Biochemist: Which surface does this nanobody cover on its target, small ribosomal subunit protein uS8 from the Patescibacteria group?

The target sequence is MITDPVSDMLTRLRNALAVRRDVVELPHSNLKEAIANILKREGYLSSVEKTGQVPHAMIRVALAYEHDRPRLRTLRRVSKPGSRVYMKTGEIRPVMSGMGISIISTPNGLMTNREARSRRLGGEVICEIS

The starting nanobody is QVQLVESGGGLVQAGGSLRLSCAASGFTLDDVRSGWYRQAPGKEREFVAAIYSFNGRTYYADSVKGRFTISRDNAKNTVYLQMNSLKPEDTAVYYCAVAKNLQIVDPDEYDYWGQGTQVTVSS

Predicted complex (target, then binder):
Amino acid sequence: MITDPVSDMLTRLRNALAVRRDVVELPHSNLKEAIANILKREGYLSSVEKTGQVPHAMIRVALAYEHDRPRLRTLRRVSKPGSRVYMKTGEIRPVMSGMGISIISTPNGLMTNREARSRRLGGEVICEIS
Amino acid sequence: QVQLVESGGGLVQAGGSLRLSCAASGFTLDDVRSGWYRQAPGKEREFVAAIYSFNGRTYYADSVKGRFTISRDNAKNTVYLQMNSLKPEDTAVYYCAVAKNLQIVDPDEYDYWGQGTQVTVSS
């Protein structure tokens, strides 16, 4: 049983980066799909694909490259069980001076820190990516 | 077939309480964002409360904070809205909504909506 599916996803991506894999396949969930789609939209992943059917559906993600380096370099779990991190819109800050992102759960959905600030929404900071 | 069915609405005096239920069928609420919206006559639909299934995080409109509580029961595949200290201004049709795509930010793009349940708060 996985009690923090965000941490599980980030760990699997981090492990794949450590051994320089190009593709990662994970058990599918709507949460993982949403995070993966944000990462693709932001240029960290080159593809996101759902395969198979419930209950064995998988999500397959491919890392994006720039000059033979993966675009996705670091992943940090921010808010986790027992240590929640919530920020008002005015408290949301750039990650690495704008070179990275954070993913925030807001009343209106999961989005990047830039998108949340633009919409004047606060929320729980799920993770930081750079 | 997928359905959201609201229940628990009715007429209540100011200061009273109601508990709305939203039962889901045809899908499970364990991997979604669920919410309640309301629409008073002649007004636009407005956000009331939301809950994310993956971490239990809740959000509330300022007008209902401290009075309303959203919750869910995975065994019953149901989302609840406990409404306390009701005011005449809370009179509206209340709608349950569910998003499977957790990126969706506009309510017009939610995957499922209920038909609504009337709440009337008399003075």

Structural biologist: It covers the target's T106–G109 loop, the neighbouring strands and parts of nearby helices, including N30 and L31. Numbering is sequential along each chain, with no antibody scheme. Every structure and outcome here is a computed prediction, untested by experiment.

Biochemist: The first step is I104K, in CDR3. What does it do?

Structural biologist: The isoleucine only grazes the target's N108 and G109. The substitution is predicted to be harmful. Lysine makes no better contact, while binder F47 and V105 lose packing against that loop. A charge with no partner may unsettle CDR3.

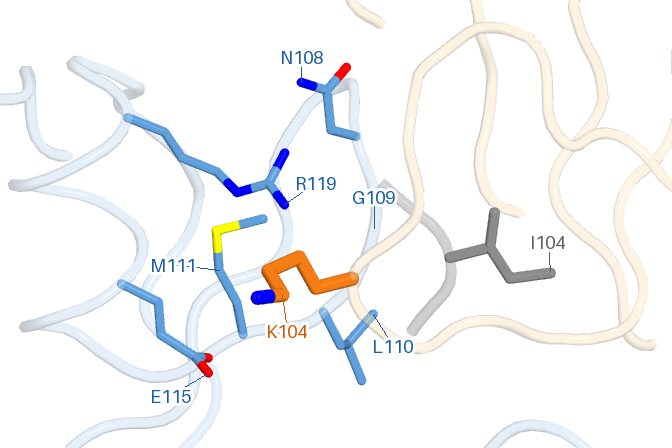
I104K near target N108 and G109, with the old side chain gray, the new one orange and target residues blue. Dashes in these pictures mark polar contacts in a single prediction; only those that persist from model to model count as bonds in the text.

Biochemist: What about V105Q, next door?

Structural biologist: The valine rests against target N108, M111 and R119, with a backbone hydrogen bond to N108. Computed binding stays about the same. Glutamine gives up N108 but keeps the other packing and hydrogen-bonds to R119, apparently an even trade. The working design keeps valine.

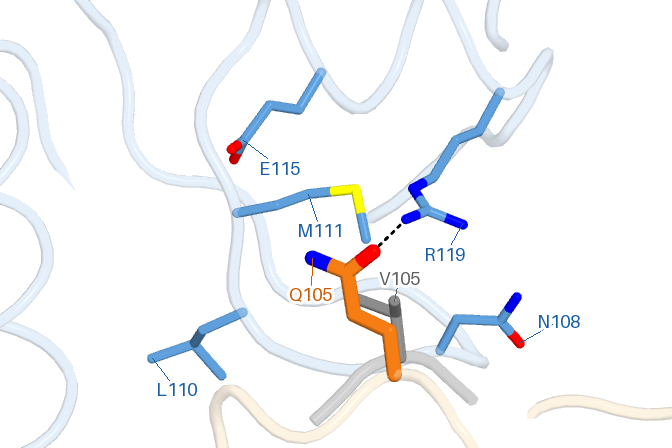
V105Q with target N108, M111 and R119.

Biochemist: And R33L, in CDR1?

Structural biologist: The arginine lies against target N108 and G109 and hydrogen-bonds to the N108 backbone. The modelled interaction gets stronger, so R33L enters the working design. Leucine itself hardly reaches the loop, but binder I104 gains a backbone bond with target L110, and binder D106 a salt bridge with target R119. Removing the long, charged side chain may let CDR3 settle.

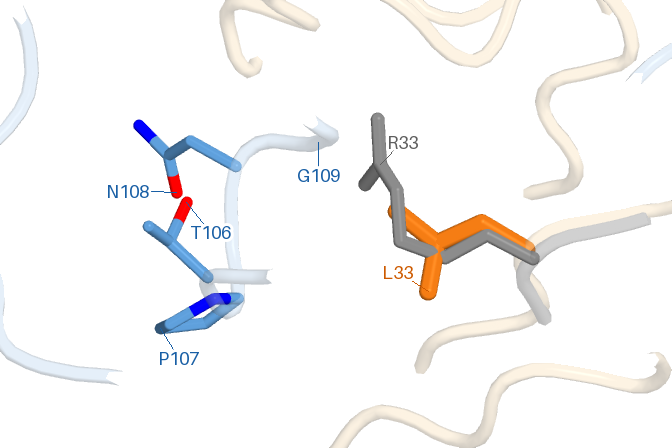
R33L beside target P107, N108 and G109.

Biochemist: How does N55Y fare, in CDR2?

Structural biologist: The asparagine hydrogen-bonds to target E124. With tyrosine, computed binding goes down. The new side chain packs against target R84 and E124 and bonds to S105, yet binder D31, I104 and V105 each lose a hydrogen bond to the target's backbone. Fitting the ring probably disturbs distant parts of the interface.

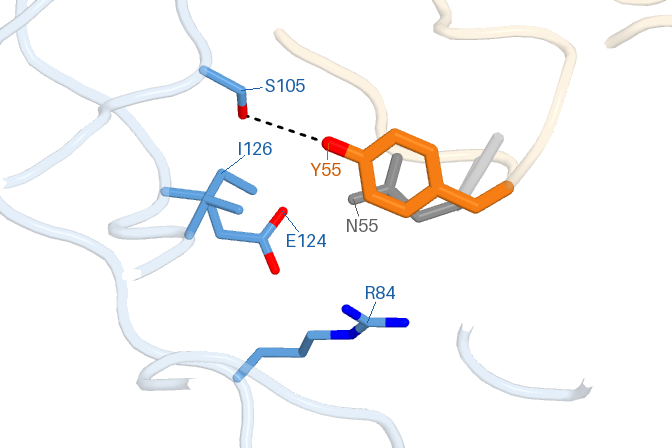
N55Y with target R84, S105 and E124.

Biochemist: What happens with F54V?

Structural biologist: This CDR2 phenylalanine sits against target L31. Replacing it is predicted to be very harmful, and no reliable binding arrangement emerges. Valine is hydrophobic too, but probably too short to fill the space.

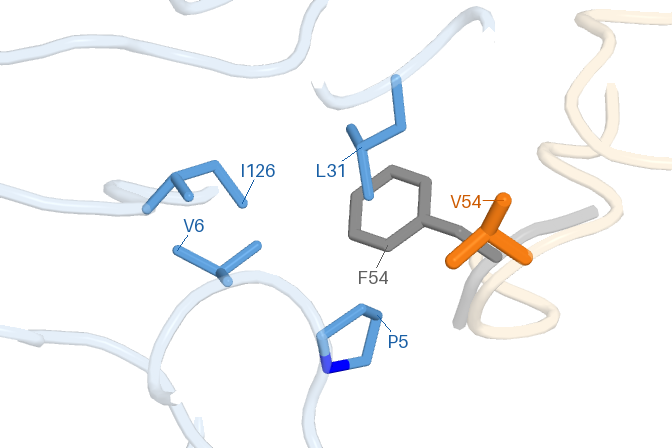
F54V overlaid on the earlier pose, near target V6, L31 and I126.

Biochemist: Suppose two CDR2 residues change together, as in Y52S/Y59N?

Structural biologist: Y52 packs against target S105, T106, G109 and L110, bonding to the T106 and G109 backbones. Y59 covers target Y86, T106, P107 and G123, and bonds to S105 and E124. The modelled interaction gets much weaker, with no dependable pose. Small polar residues presumably cannot replace rings that both pack and hydrogen-bond, though the blame cannot be divided between them.

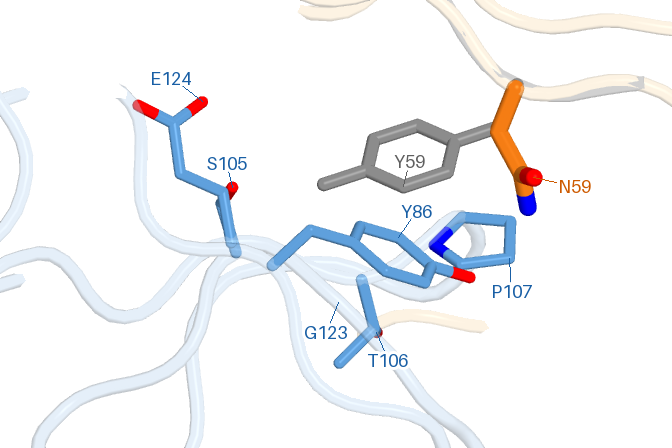
Y59N overlaid on the earlier pose, with target Y86, S105, P107 and E124.

Biochemist: And Y52D on its own?

Structural biologist: It removes the same tyrosine from the target's S105–L110 stretch. Computed binding drops steeply, and the binder's placement becomes uncertain, so Y52 matters in itself. Aspartate lacks the ring's reach and probably puts a charge near backbone carbonyls.

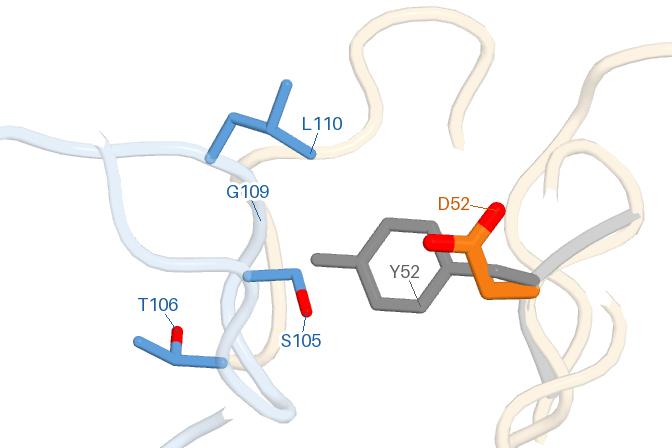
Y52D overlaid on the earlier pose, with target T106, G109 and L110.

Biochemist: What does F54L do?

Structural biologist: Again the ring against target L31 is replaced. The modelled interaction gets far weaker, leaving no trustworthy pose. Since leucine fares like valine, the site seems to need a large, flat side chain beyond mere hydrophobicity.

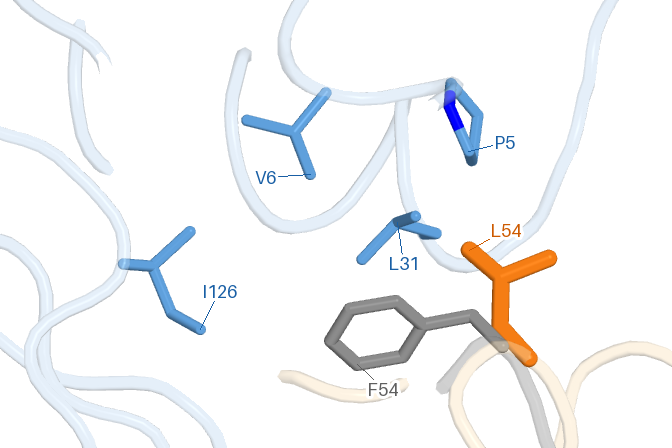
F54L overlaid on the earlier pose, near target V6, L31 and I126.

Biochemist: How about Y52S/V105L?

Structural biologist: Y52 holds the target's T106–G109 loop, while V105 now packs against its N108 and G109 and bonds to the N108 backbone. The pair is predicted to be very harmful, and no clear complex forms. Given Y52D, losing the tyrosine could suffice, so we learn little about leucine.

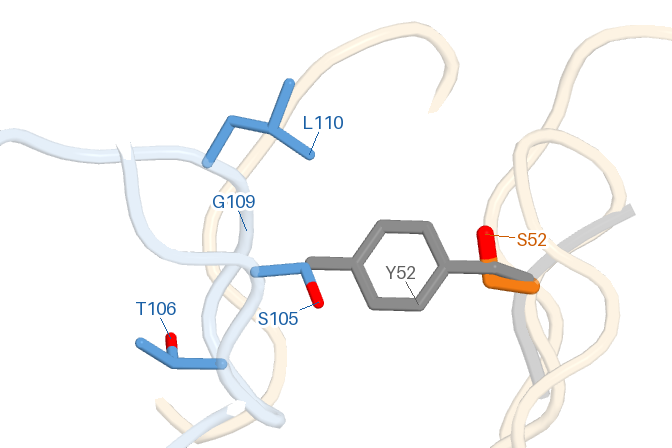
Y52S overlaid on the earlier pose, with target S105, T106, G109 and L110.

Biochemist: What comes of R57G, in CDR2?

Structural biologist: In the working design, this arginine forms a salt bridge with target E124. Computed binding goes up, and R57G is carried forward. Glycine just brushes target R84 and Y86, but binder N55 gains a backbone hydrogen bond to R84. Extra flexibility, or one less positive charge near R84, may outweigh the lost bridge.

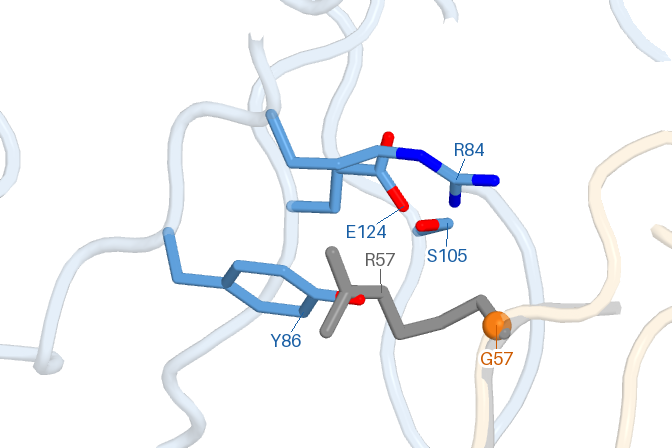
R57G with target R84, Y86 and E124.

Biochemist: And L102M, back in CDR3?

Structural biologist: The leucine nestles against target N30 and L31, and its backbone bonds with target L110. The modelled interaction gets much weaker, and the binder has no reliable position. The contacts don't explain so large an effect, though leucine's branched shape may matter.

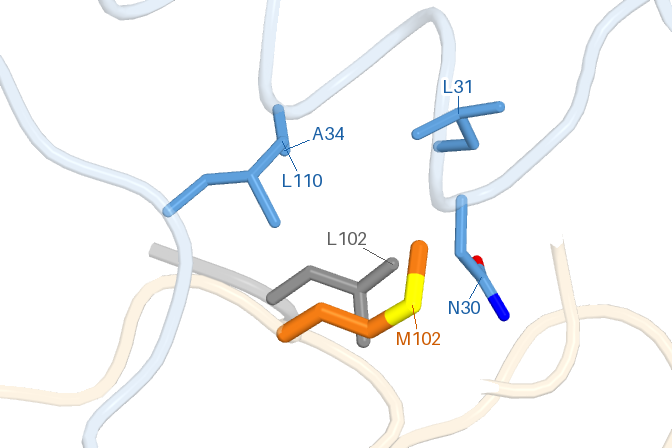
L102M overlaid on the earlier pose, with target N30, L31 and L110.

Biochemist: What follows from Q103S?

Structural biologist: The glutamine lies along the target helix at A34 and I38 and hydrogen-bonds to R41. Computed binding falls sharply. The pose shifts, leaving serine skimming target N108 and G109, and binder F54, Y59 and V105 all lose contacts. Serine is probably too short to brace the binder against the helix.

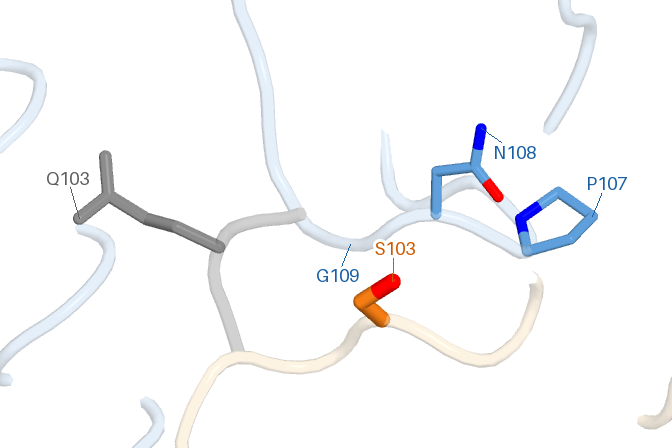
Q103S near target P107, N108 and G109, with the old binder overlaid on the new pose.

Biochemist: What about V105L/P107G, both in CDR3?

Structural biologist: V105 has its packing against target N108 and G109 and its backbone bond, while the binder's P107 makes no consistent contact. The pair is predicted to be helpful and joins the working design. Leucine keeps valine's contacts and adds a backbone hydrogen bond to target R119, although binder Q103 leaves target I38. Glycine makes no lasting contact either. A fuller side chain or a more flexible loop could be responsible; neither is isolated.

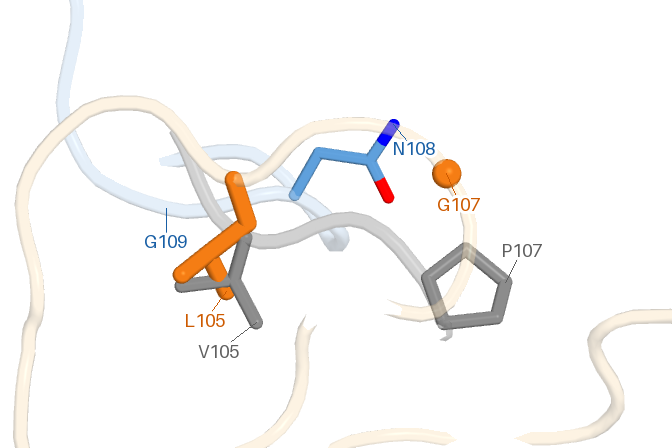
V105L/P107G with target N108 and G109.

Biochemist: How does D31L/I104F turn out?

Structural biologist: The binder's D31, in CDR1, packs against target S29 and N30 and hydrogen-bonds to N30 and L31. I104 now rests against target M111, E115 and R119, its backbone bonded to L110. The modelled interaction gets far weaker, with no credible pose. Leucine cannot make aspartate's side-chain bonds, and phenylalanine may crowd its site; either could be the cause.

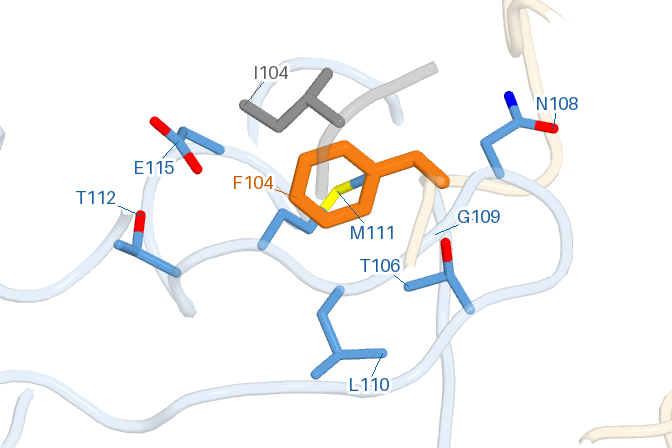
I104F overlaid on the earlier pose, with target L110, M111 and E115.

Biochemist: And F54L/Q103W?

Structural biologist: F54 now contacts target V6, L31 and I126, while Q103 touches target A34 and bonds to R41. Computed binding goes down a long way, and no definite pose remains. F54L had that effect alone, so tryptophan cannot be judged, except that it brings no rescue.

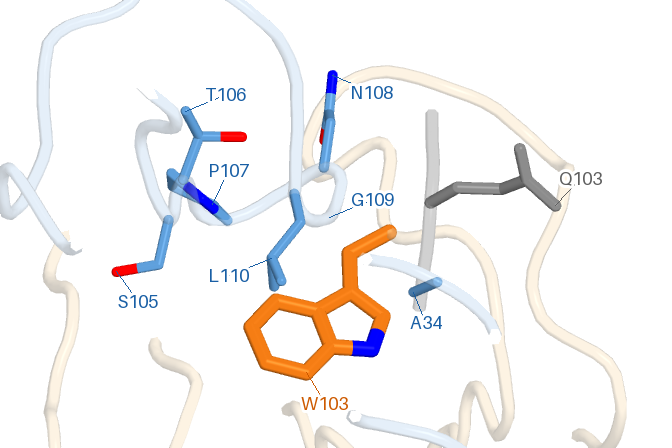
Q103W overlaid on the earlier pose, with target A34 and the S105–L110 stretch.

Biochemist: What does F54L/L102G give?

Structural biologist: Both original side chains lean on target L31, and L102 also touches target N30. Together the substitutions are predicted to be very harmful, and the complex is poorly defined. They probably strip that shared patch of its packing, but F54L obscures glycine's own contribution.

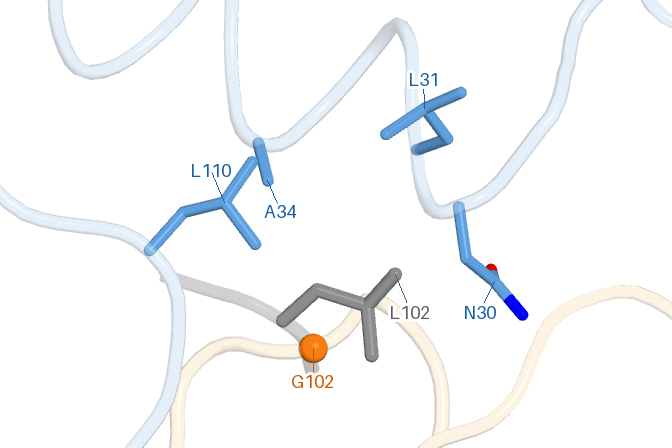
L102G overlaid on the earlier pose, with target N30, L31 and L110.

Biochemist: What is the effect of L105A?

Structural biologist: The leucine packs against target N108 and G109, and its backbone bonds to N108 and R119. The modelled interaction gets much weaker. Alanine retains only the N108 bond, and binder Y52, Q103 and I104 lose contacts too. As valine, glutamine and leucine are all accommodated, some bulk here seems to steady the wider interface.

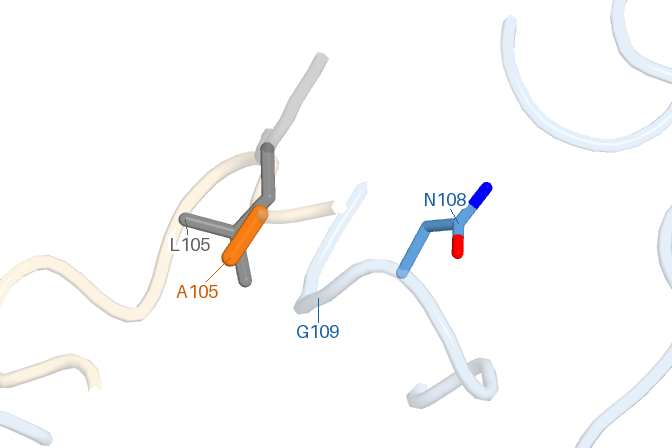
L105A with target N108 and G109.

Biochemist: Which design comes out best overall?

Structural biologist: The one carrying R33L/R57G/V105L/P107G. Its predicted binding is far stronger than at the start, and its interface is modelled with confidence.

Its sequence is QVQLVESGGGLVQAGGSLRLSCAASGFTLDDVLSGWYRQAPGKEREFVAAIYSFNGGTYYADSVKGRFTISRDNAKNTVYLQMNSLKPEDTAVYYCAVAKNLQILDGDEYDYWGQGTQVTVSS

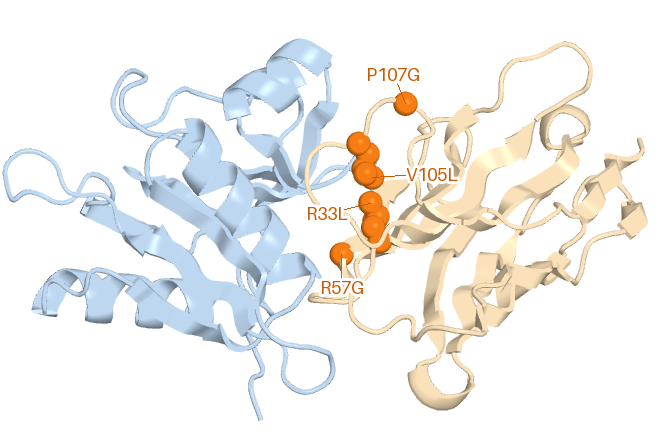
The final complex, with the target pale blue, the binder pale orange and side chains that differ from the start as orange spheres.

Biochemist: So what does this target want from a binder?

Structural biologist: The predictions favor aromatic residues in CDR2: tyrosine at 52 against the target's T106–G109 loop, and phenylalanine at 54 against its V6, L31 and I126. Binder Y59 and D31 also pack and hydrogen-bond extensively, though each changes only as part of a pair.

In CDR3, they favor leucine at 102, a long polar glutamine at 103 reaching target R41, uncharged isoleucine at 104, and more bulk than alanine at 105. Backbone bonds to target N108 and L110 appear to hold this loop in place, supported by the salt bridge from binder D106 to target R119.

Leucine at binder position 33 and glycine at 57 are preferred to arginine, despite making fewer direct contacts. Avoid shrinking the anchoring side chains, placing lysine at 104 or tyrosine at 55, and buying a local contact at the cost of backbone hydrogen bonds elsewhere.